Designing a minibinder against archaeal isopentenyl-diphosphate Delta-isomerase

The target is isopentenyl-diphosphate Delta-isomerase from Archaea: MEHENMRENVVAVDEDDNPTGTVNRLEAHTGDGIRHRAFTTLIFDKSGRILLAQRSPEKRLWDDHWDGTVASHPVEGQSQKEATRQRLAEELGITEEQYDNVRITDVFEYKRYFENQGVEHEVCTVLKVTLDDTTIDPDPEEVAGVLWAPYKRLYENPKWYRQLDLCPWFEIAVRRDTQDSVE

The starting binder is: MSLLTEEDREAIRRAVQKIAEVMARYHPGMTPEEEEALDEELMKAFEDYNKVVAELLFRKGRLKLPGEQ

Here is the predicted structure of the unmutated complex.
Amino acid sequence: MEHENMRENVVAVDEDDNPTGTVNRLEAHTGDGIRHRAFTTLIFDKSGRILLAQRSPEKRLWDDHWDGTVASHPVEGQSQKEATRQRLAEELGITEEQYDNVRITDVFEYKRYFENQGVEHEVCTVLKVTLDDTTIDPDPEEVAGVLWAPYKRLYENPKWYRQLDLCPWFEIAVRRDTQDSVE
Amino acid sequence: MSLLTEEDREAIRRAVQKIAEVMARYHPGMTPEEEEALDEELMKAFEDYNKVVAELLFRKGRLKLPGEQ
């Protein structure tokens, strides 16, 4: 029996996001972890609200945390933009007709342990998408539910922040996106 | 197999929808008093959501008690 399928591998990378090989996903997320390629997509409506998703309680890591909805690992040879388009359709039922483009806006490296159950060590690309049509059909195996939140309150009001148990990659992405907007 | 039933998922969806309905009422013109009252409604909606999820996960044997591995 195959221990892993193609979706069970991640792209290992150096600090500059250059591929160094592929590794088993479980291996990459256990022990001290292995630095690998990832992405997170921030999804907005035209009024500037951000889409949040509650991770399914059935997820292994960061279950029942709030996320910017689409965060995953590109397969070997797949760009972060291609992975974003694929996951928007698979996880949220969002088709290419609902948005104009997918923009890369940031890249950051982070490492976080989740209790004693696993670790994320990623070079994470941040992408932004603005929806023209906000029709969403979430995959219940990935997402427990979705909501539209006022983005400004998310980053300006710490008590909202503390009431939302945010996934670390999402929290970092939002913080980085909003820190330079105040001069 | 260990997946939630459709009824379970609908209950979660309804609880998230209540949170979403409260969040949709925030706007820039709110007074501090209005905002504070809405914050209280939001807290209650989150508490209701957490209760729904905790009960479902406990029934499915997924909720860990303090000190469990």

All structures and effects here come from comparing computed models of the interface, and none is measured.

1. Looking at p.Glu35Leu + p.Asp39Lys, the predicted binding verdict is strongly unfavorable. In the starting design, our first reference, both of these helix 2 acids form salt bridges with the target's Arg153. The mutant has no reliable docked model, so its contacts can't be read. Removing both acids and putting a positive charge near an arginine is a plausible cause, though the swaps aren't separated.

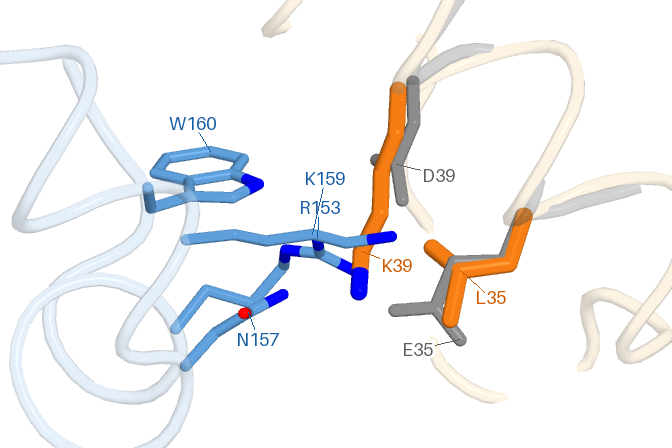
p.Glu35Leu + p.Asp39Lys laid onto the earlier pose near target Arg153, Asn157, Lys159 and Trp160, with old side chains gray, new ones orange and target residues blue. Dashes in these pictures mark polar contacts in a single prediction; the discussion ignores those that don't recur across predictions.

2. Against the reference, p.Glu35Pro likely ties on binding. Proline gives up the salt bridge and only grazes target Arg153, while the pose shifts and binder Val53 meets target Asp64. The Glu35 bridge therefore looks dispensable, at least with Asp39 still present.

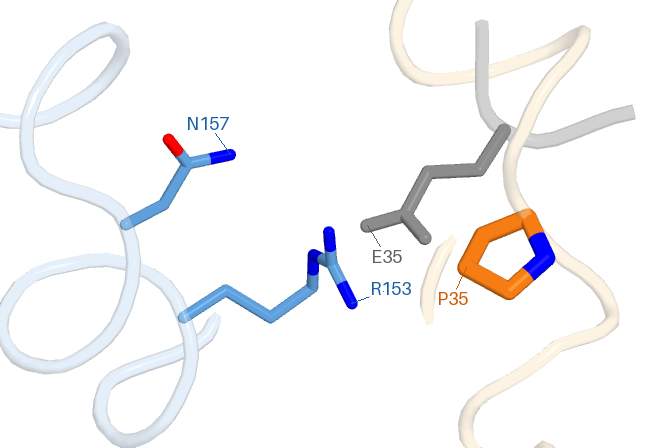
p.Glu35Pro beside target Arg153 and Asn157.

3. With p.Leu3Trp + p.Met43Glu, the binder is predicted to bind no differently. In the N-terminal loop, Leu3 hardly reaches target Glu58, whereas the larger tryptophan rests on target Pro57. In helix 2, glutamate loses most of methionine's packing on target Gln163. A gain and a loss may cancel, or neither may matter much.

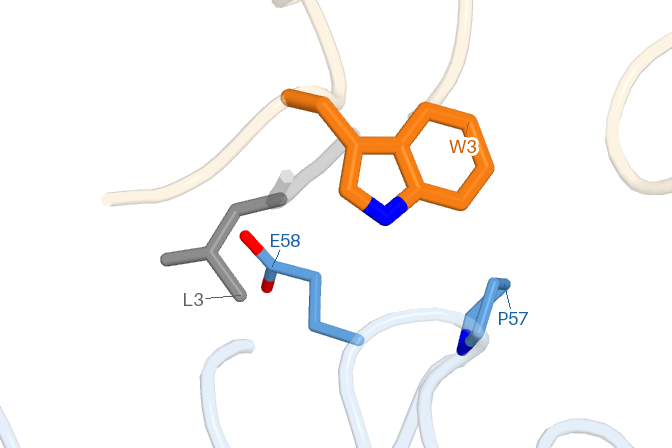
p.Leu3Trp near target Pro57 and Glu58, with the old binder laid onto the new pose.

4. The p.Phe46Tyr + p.Lys64Ala mutant is expected to bind more weakly than the reference. Binder Phe46 in helix 2 packs against target Leu164, while the loop residue Lys64 has no lasting contact. I suspect the added hydroxyl suits that greasy spot poorly, but the mutant gives no trustworthy pose and neither swap is tested alone.

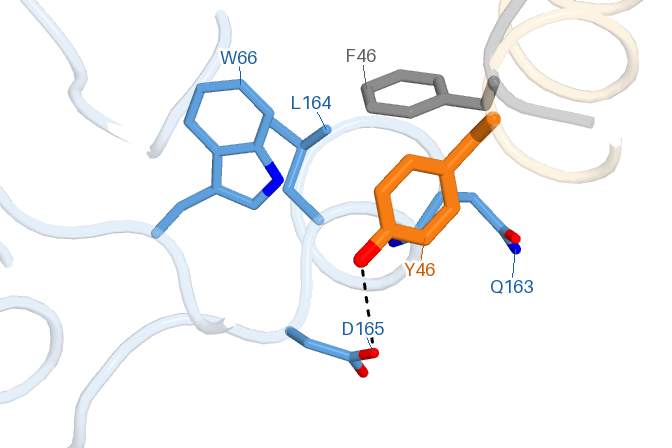
p.Phe46Tyr among target Trp66, Gln163, Leu164 and Asp165.

5. As for p.Met23Ile + p.Tyr49His, the binder ends up with about the same predicted binding. Met23 in helix 1 lies against target Leu147, Ala149 and Trp160, and its backbone hydrogen-bonds to target Arg49. The shorter isoleucine packs only on Leu147 and Pro150, and both it and binder Tyr26 lose their backbone bonds to Arg49. In helix 2, histidine keeps tyrosine's hydrogen bond to target Gln54 but not its packing. New contacts from binder Met43 to target Lys159 and binder Val53 to target Asp64 may compensate.

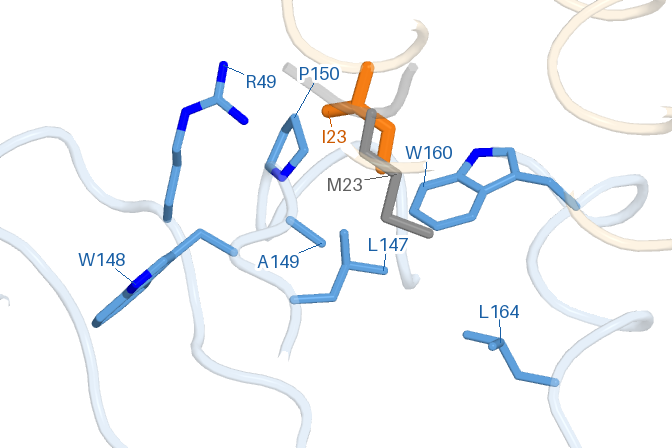
p.Met23Ile among target Arg49, Leu147, Ala149, Pro150 and Trp160.

6. For p.Leu57Ile, the computed binding verdict is neutral. Binder Leu57 in helix 2 has no consistent partner. Isoleucine reaches target Asp64, and binder Tyr49 settles against target Trp66, but a hydrocarbon side chain presumably has little to offer a carboxylate.

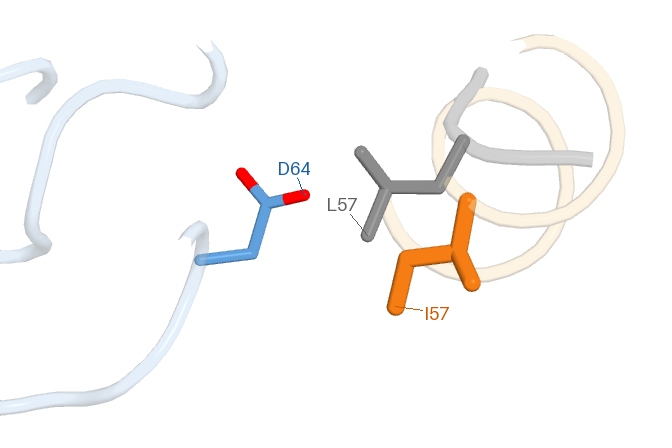
p.Leu57Ile near target Asp64, with the old binder laid onto the new pose.

7. Compared with the reference, p.Ala24Lys is a likely tie on binding. Ala24 in helix 1 just brushes target Arg49. Lysine hydrogen-bonds to it through the backbone, which needs no particular side chain. Binder Tyr49 also gains packing and a hydrogen bond with target Trp66, to no evident benefit.

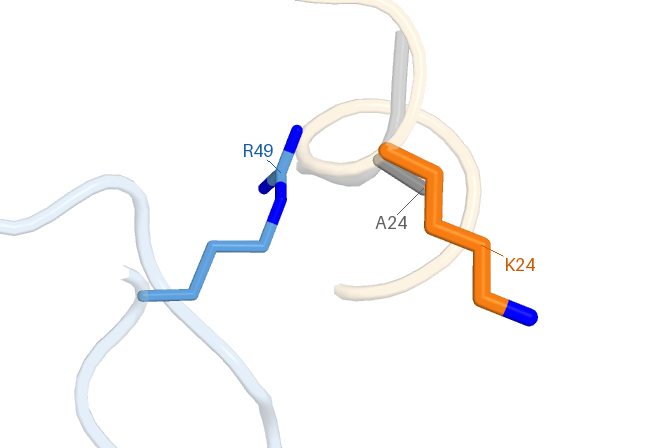
p.Ala24Lys beside target Arg49.

8. The swap p.Leu57Lys makes the binder bind better in the model. Where leucine had no regular contact, lysine forms a salt bridge with target Asp165. Binder Tyr49 again packs and hydrogen-bonds with target Trp66, but it does that in mutant 7 without a gain. Since isoleucine at 57 also ties, the positive charge is the likelier explanation. This mutant becomes the reference.

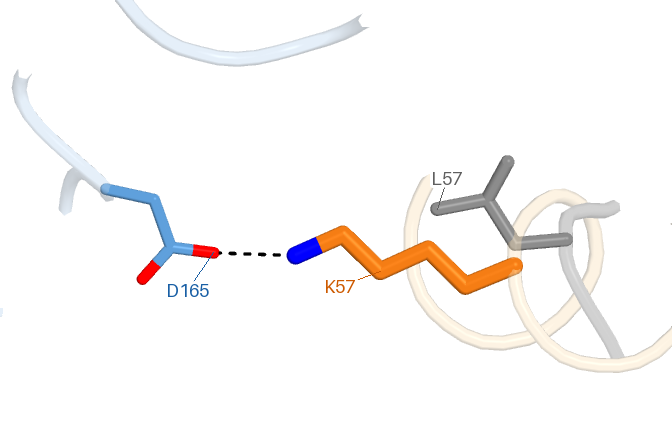
p.Leu57Lys near target Asp165, with the old binder laid onto the new pose.

9. With p.Val16Tyr, the binder is predicted to bind more weakly than the reference. Val16 in helix 1 sits against target Trp66 and Gly145. Tyrosine lies along target Gly145, Val146 and Leu147 and hydrogen-bonds to the Val146 backbone, but the pose moves. Binder Tyr26, Met43 and Phe46 gain packing, while Ala20 leaves target Leu147, Phe46 leaves target Gln163 and Tyr49 loses its hydrogen bond to target Trp66. The ring is probably too bulky to let the helix sit as before.

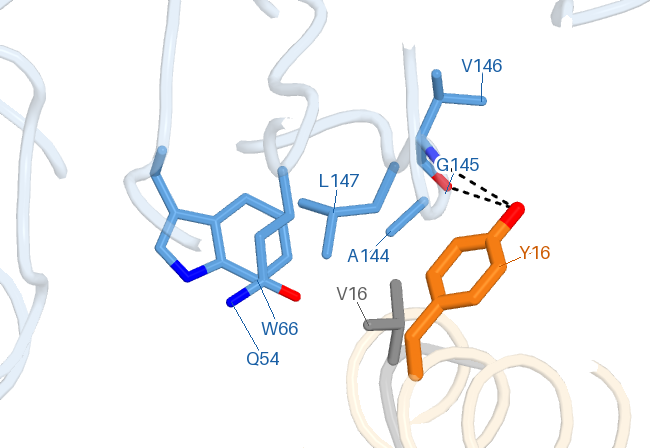
p.Val16Tyr near target Trp66, Gly145, Val146 and Leu147.

10. As for p.Arg9Ala + p.Ile19Val, expected binding ends up about where it was. Both are in helix 1: alanine drops the salt bridge to target Glu58, and valine is too short to keep much of the packing on target Leu147. Apparently neither contact is essential.

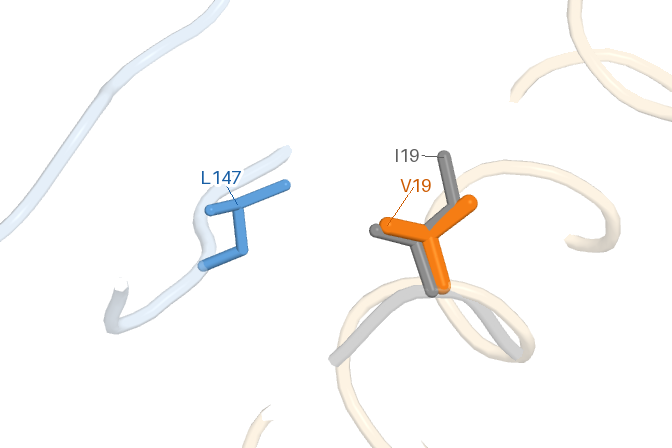
p.Ile19Val beside target Leu147.

11. Looking at p.Leu3Gln, the predicted verdict on binding is neutral. Neither leucine nor glutamine holds a contact from this loop position. Binder Ser2 loses its hydrogen bond to target Glu58, and binder Tyr26 comes off target Trp160, with no apparent cost.

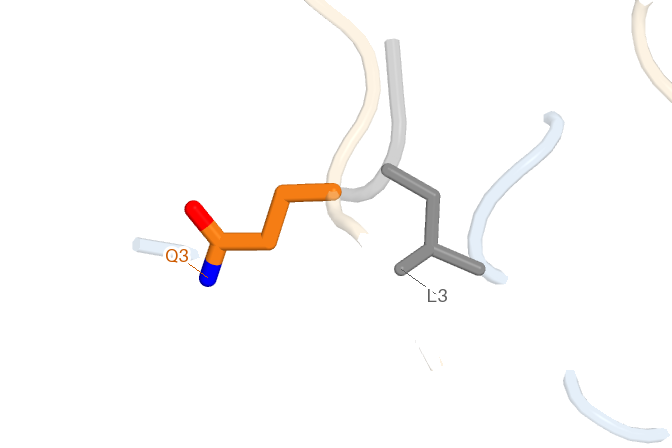
p.Leu3Gln, with no target residue close enough to draw.

12. Against the reference, p.Asp39Thr + p.Leu42Val probably ties on binding. Binder Asp39 forms salt bridges with target Arg153 and Lys159. Threonine instead hydrogen-bonds to target Asn157 and Trp160 and packs against Lys159 and Trp160, which may repay the lost charge. One helical turn along, valine stays on Trp160 as leucine did, and binder Tyr26 picks up target Pro150.

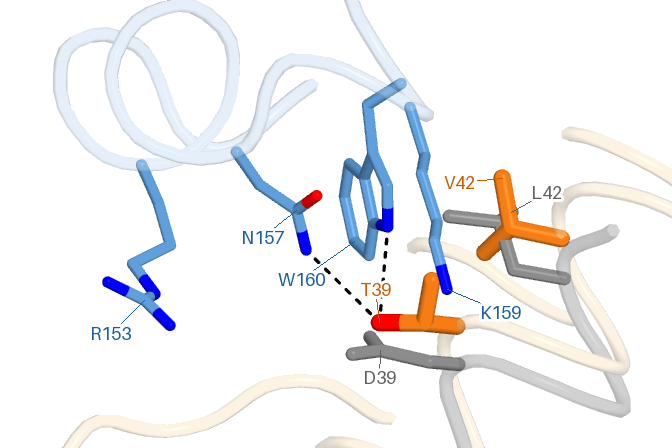
p.Asp39Thr + p.Leu42Val near target Arg153, Asn157, Lys159 and Trp160.

13. The pair p.Ser2Asp + p.Ala20Leu makes predicted binding far worse. In the reference, binder Ser2 hydrogen-bonds to target Glu58, and Ala20 in helix 1 packs on target Leu147. No dependable pose emerges for the mutant. Aspartate could repel Glu58, leucine could crowd the strand carrying Leu147, or both.

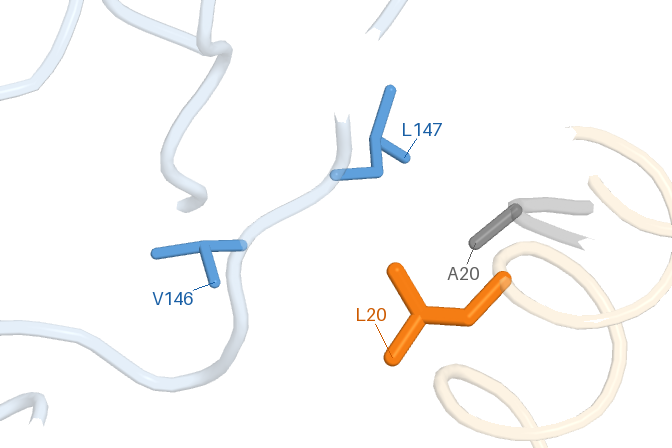
p.Ala20Leu near target Val146 and Leu147.

14. The p.Ala20Gly + p.Leu42Val mutant is predicted to bind far more strongly than the reference. Glycine scarcely touches target Leu147, and valine keeps leucine's contact with target Trp160. Helix 1 gains packing elsewhere: binder Ile12 on target Pro57, Val16 on target Val146 and Ile19 on target Trp66. Meanwhile binder Tyr26 leaves Trp160, and binder Met43 and Phe46 leave target Gln163. Losing the methyl at 20 may let the helix nestle against the target's strand. The tie with Val42 in mutant 12 fits that reading, but Gly20 is never tested alone. Both swaps go into the new reference.

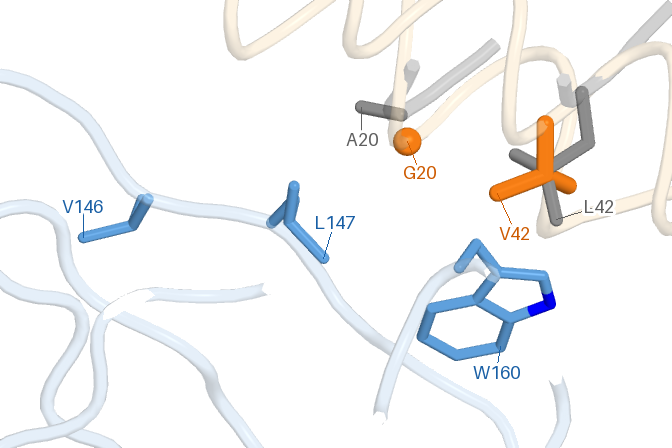
p.Ala20Gly + p.Leu42Val near target Val146, Leu147 and Trp160.

15. As for p.Ile12Pro, the binder ends up with much worse predicted binding. Binder Ile12 packs on target Pro57 and Ala144, while proline holds neither, and binder Met23 also loses target Pro150. Proline lacks the backbone NH a helix needs, so it may distort helix 1 as well as removing a hydrophobic contact.

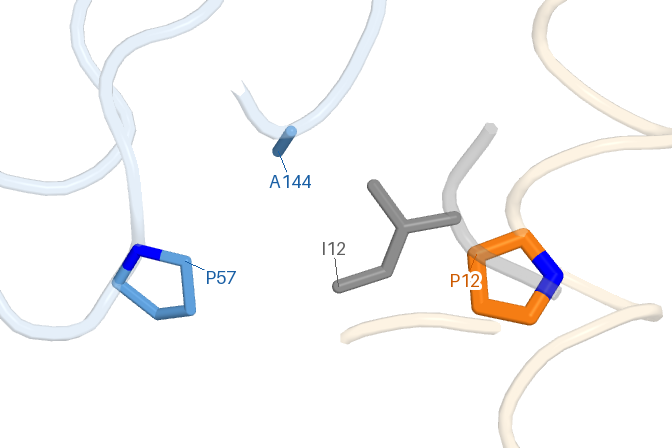
p.Ile12Pro near target Pro57 and Ala144.

16. For p.Leu3Phe + p.Tyr49Asp, the predicted binding verdict is favorable. Leucine only skims target Glu58, whereas phenylalanine packs on Pro57 and Glu58 and makes a backbone hydrogen bond to Glu58. Aspartate keeps the hydrogen bond to target Gln54 but sheds tyrosine's packing on Gln54 and Trp66. Binder Lys57 also comes to rest on target Pro57. Better anchoring of the loop is a tempting explanation, but tryptophan reaches Pro57 in mutant 3 with no net gain, so the credit stays with the pair. Both swaps are kept.

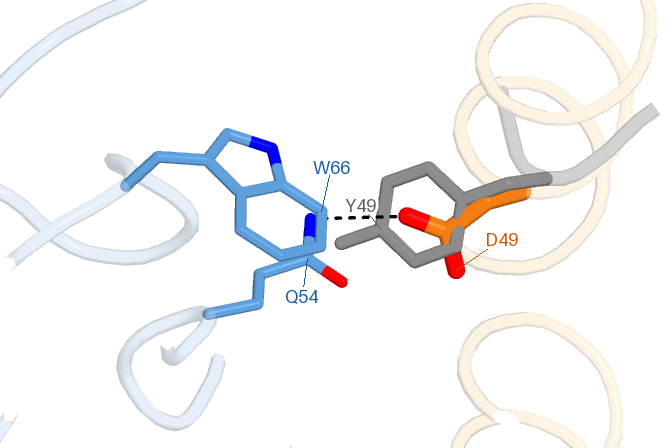
p.Tyr49Asp near target Gln54 and Trp66.

Mutant 16 is the best design overall, carrying p.Leu3Phe + p.Ala20Gly + p.Leu42Val + p.Tyr49Asp + p.Leu57Lys. It has a confidently modelled interface and is predicted to bind far better than the start.

Its sequence is: MSFLTEEDREAIRRAVQKIGEVMARYHPGMTPEEEEALDEEVMKAFEDDNKVVAELKFRKGRLKLPGEQ

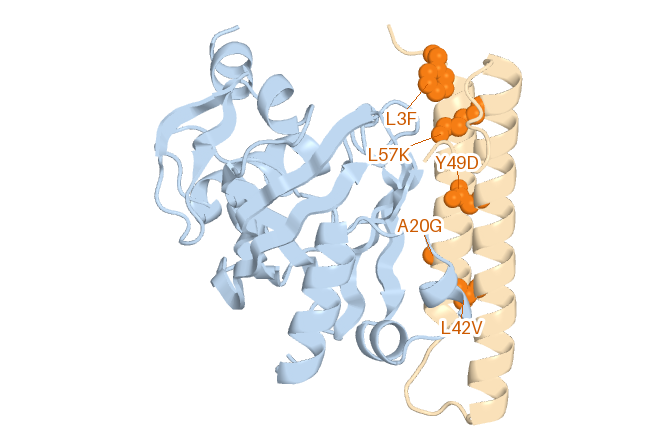
The whole final complex, with the target pale blue, the binder pale orange and side chains that differ from the start as orange spheres.

So what does this target want? The predictions favor a close-fitting, hydrophobic helix 1. Binder Ile12 covers target Pro57, a compact Val16 and Ile19 meet target Trp66 and Leu147, and Met23 reaches Leu147, Ala149 and Trp160, with a tiny residue at 20. Positions 19 and 23 tolerate the other hydrophobic residues tried. On helix 2, binder Val42, Met43 and Phe46 gather around target Trp160, with Phe46 also on Trp66 and Leu164.

Around that core, the models favor lysine at binder position 57, which pairs with target Asp63 and Asp64 in the final design rather than Asp165. They also favor Phe3 against target Pro57 and Glu58, combined with a hydrogen-bonding Asp49 facing target Gln54. Keep an acid at binder position 35 or 39 for target Arg153, since either can go while the other remains.

The predictions argue against proline at binder position 12 and a bulky ring at 16. Leu35 with Lys39, Asp2 with Leu20, and Tyr46 with Ala64 are also best avoided, though each is tested only as a pair.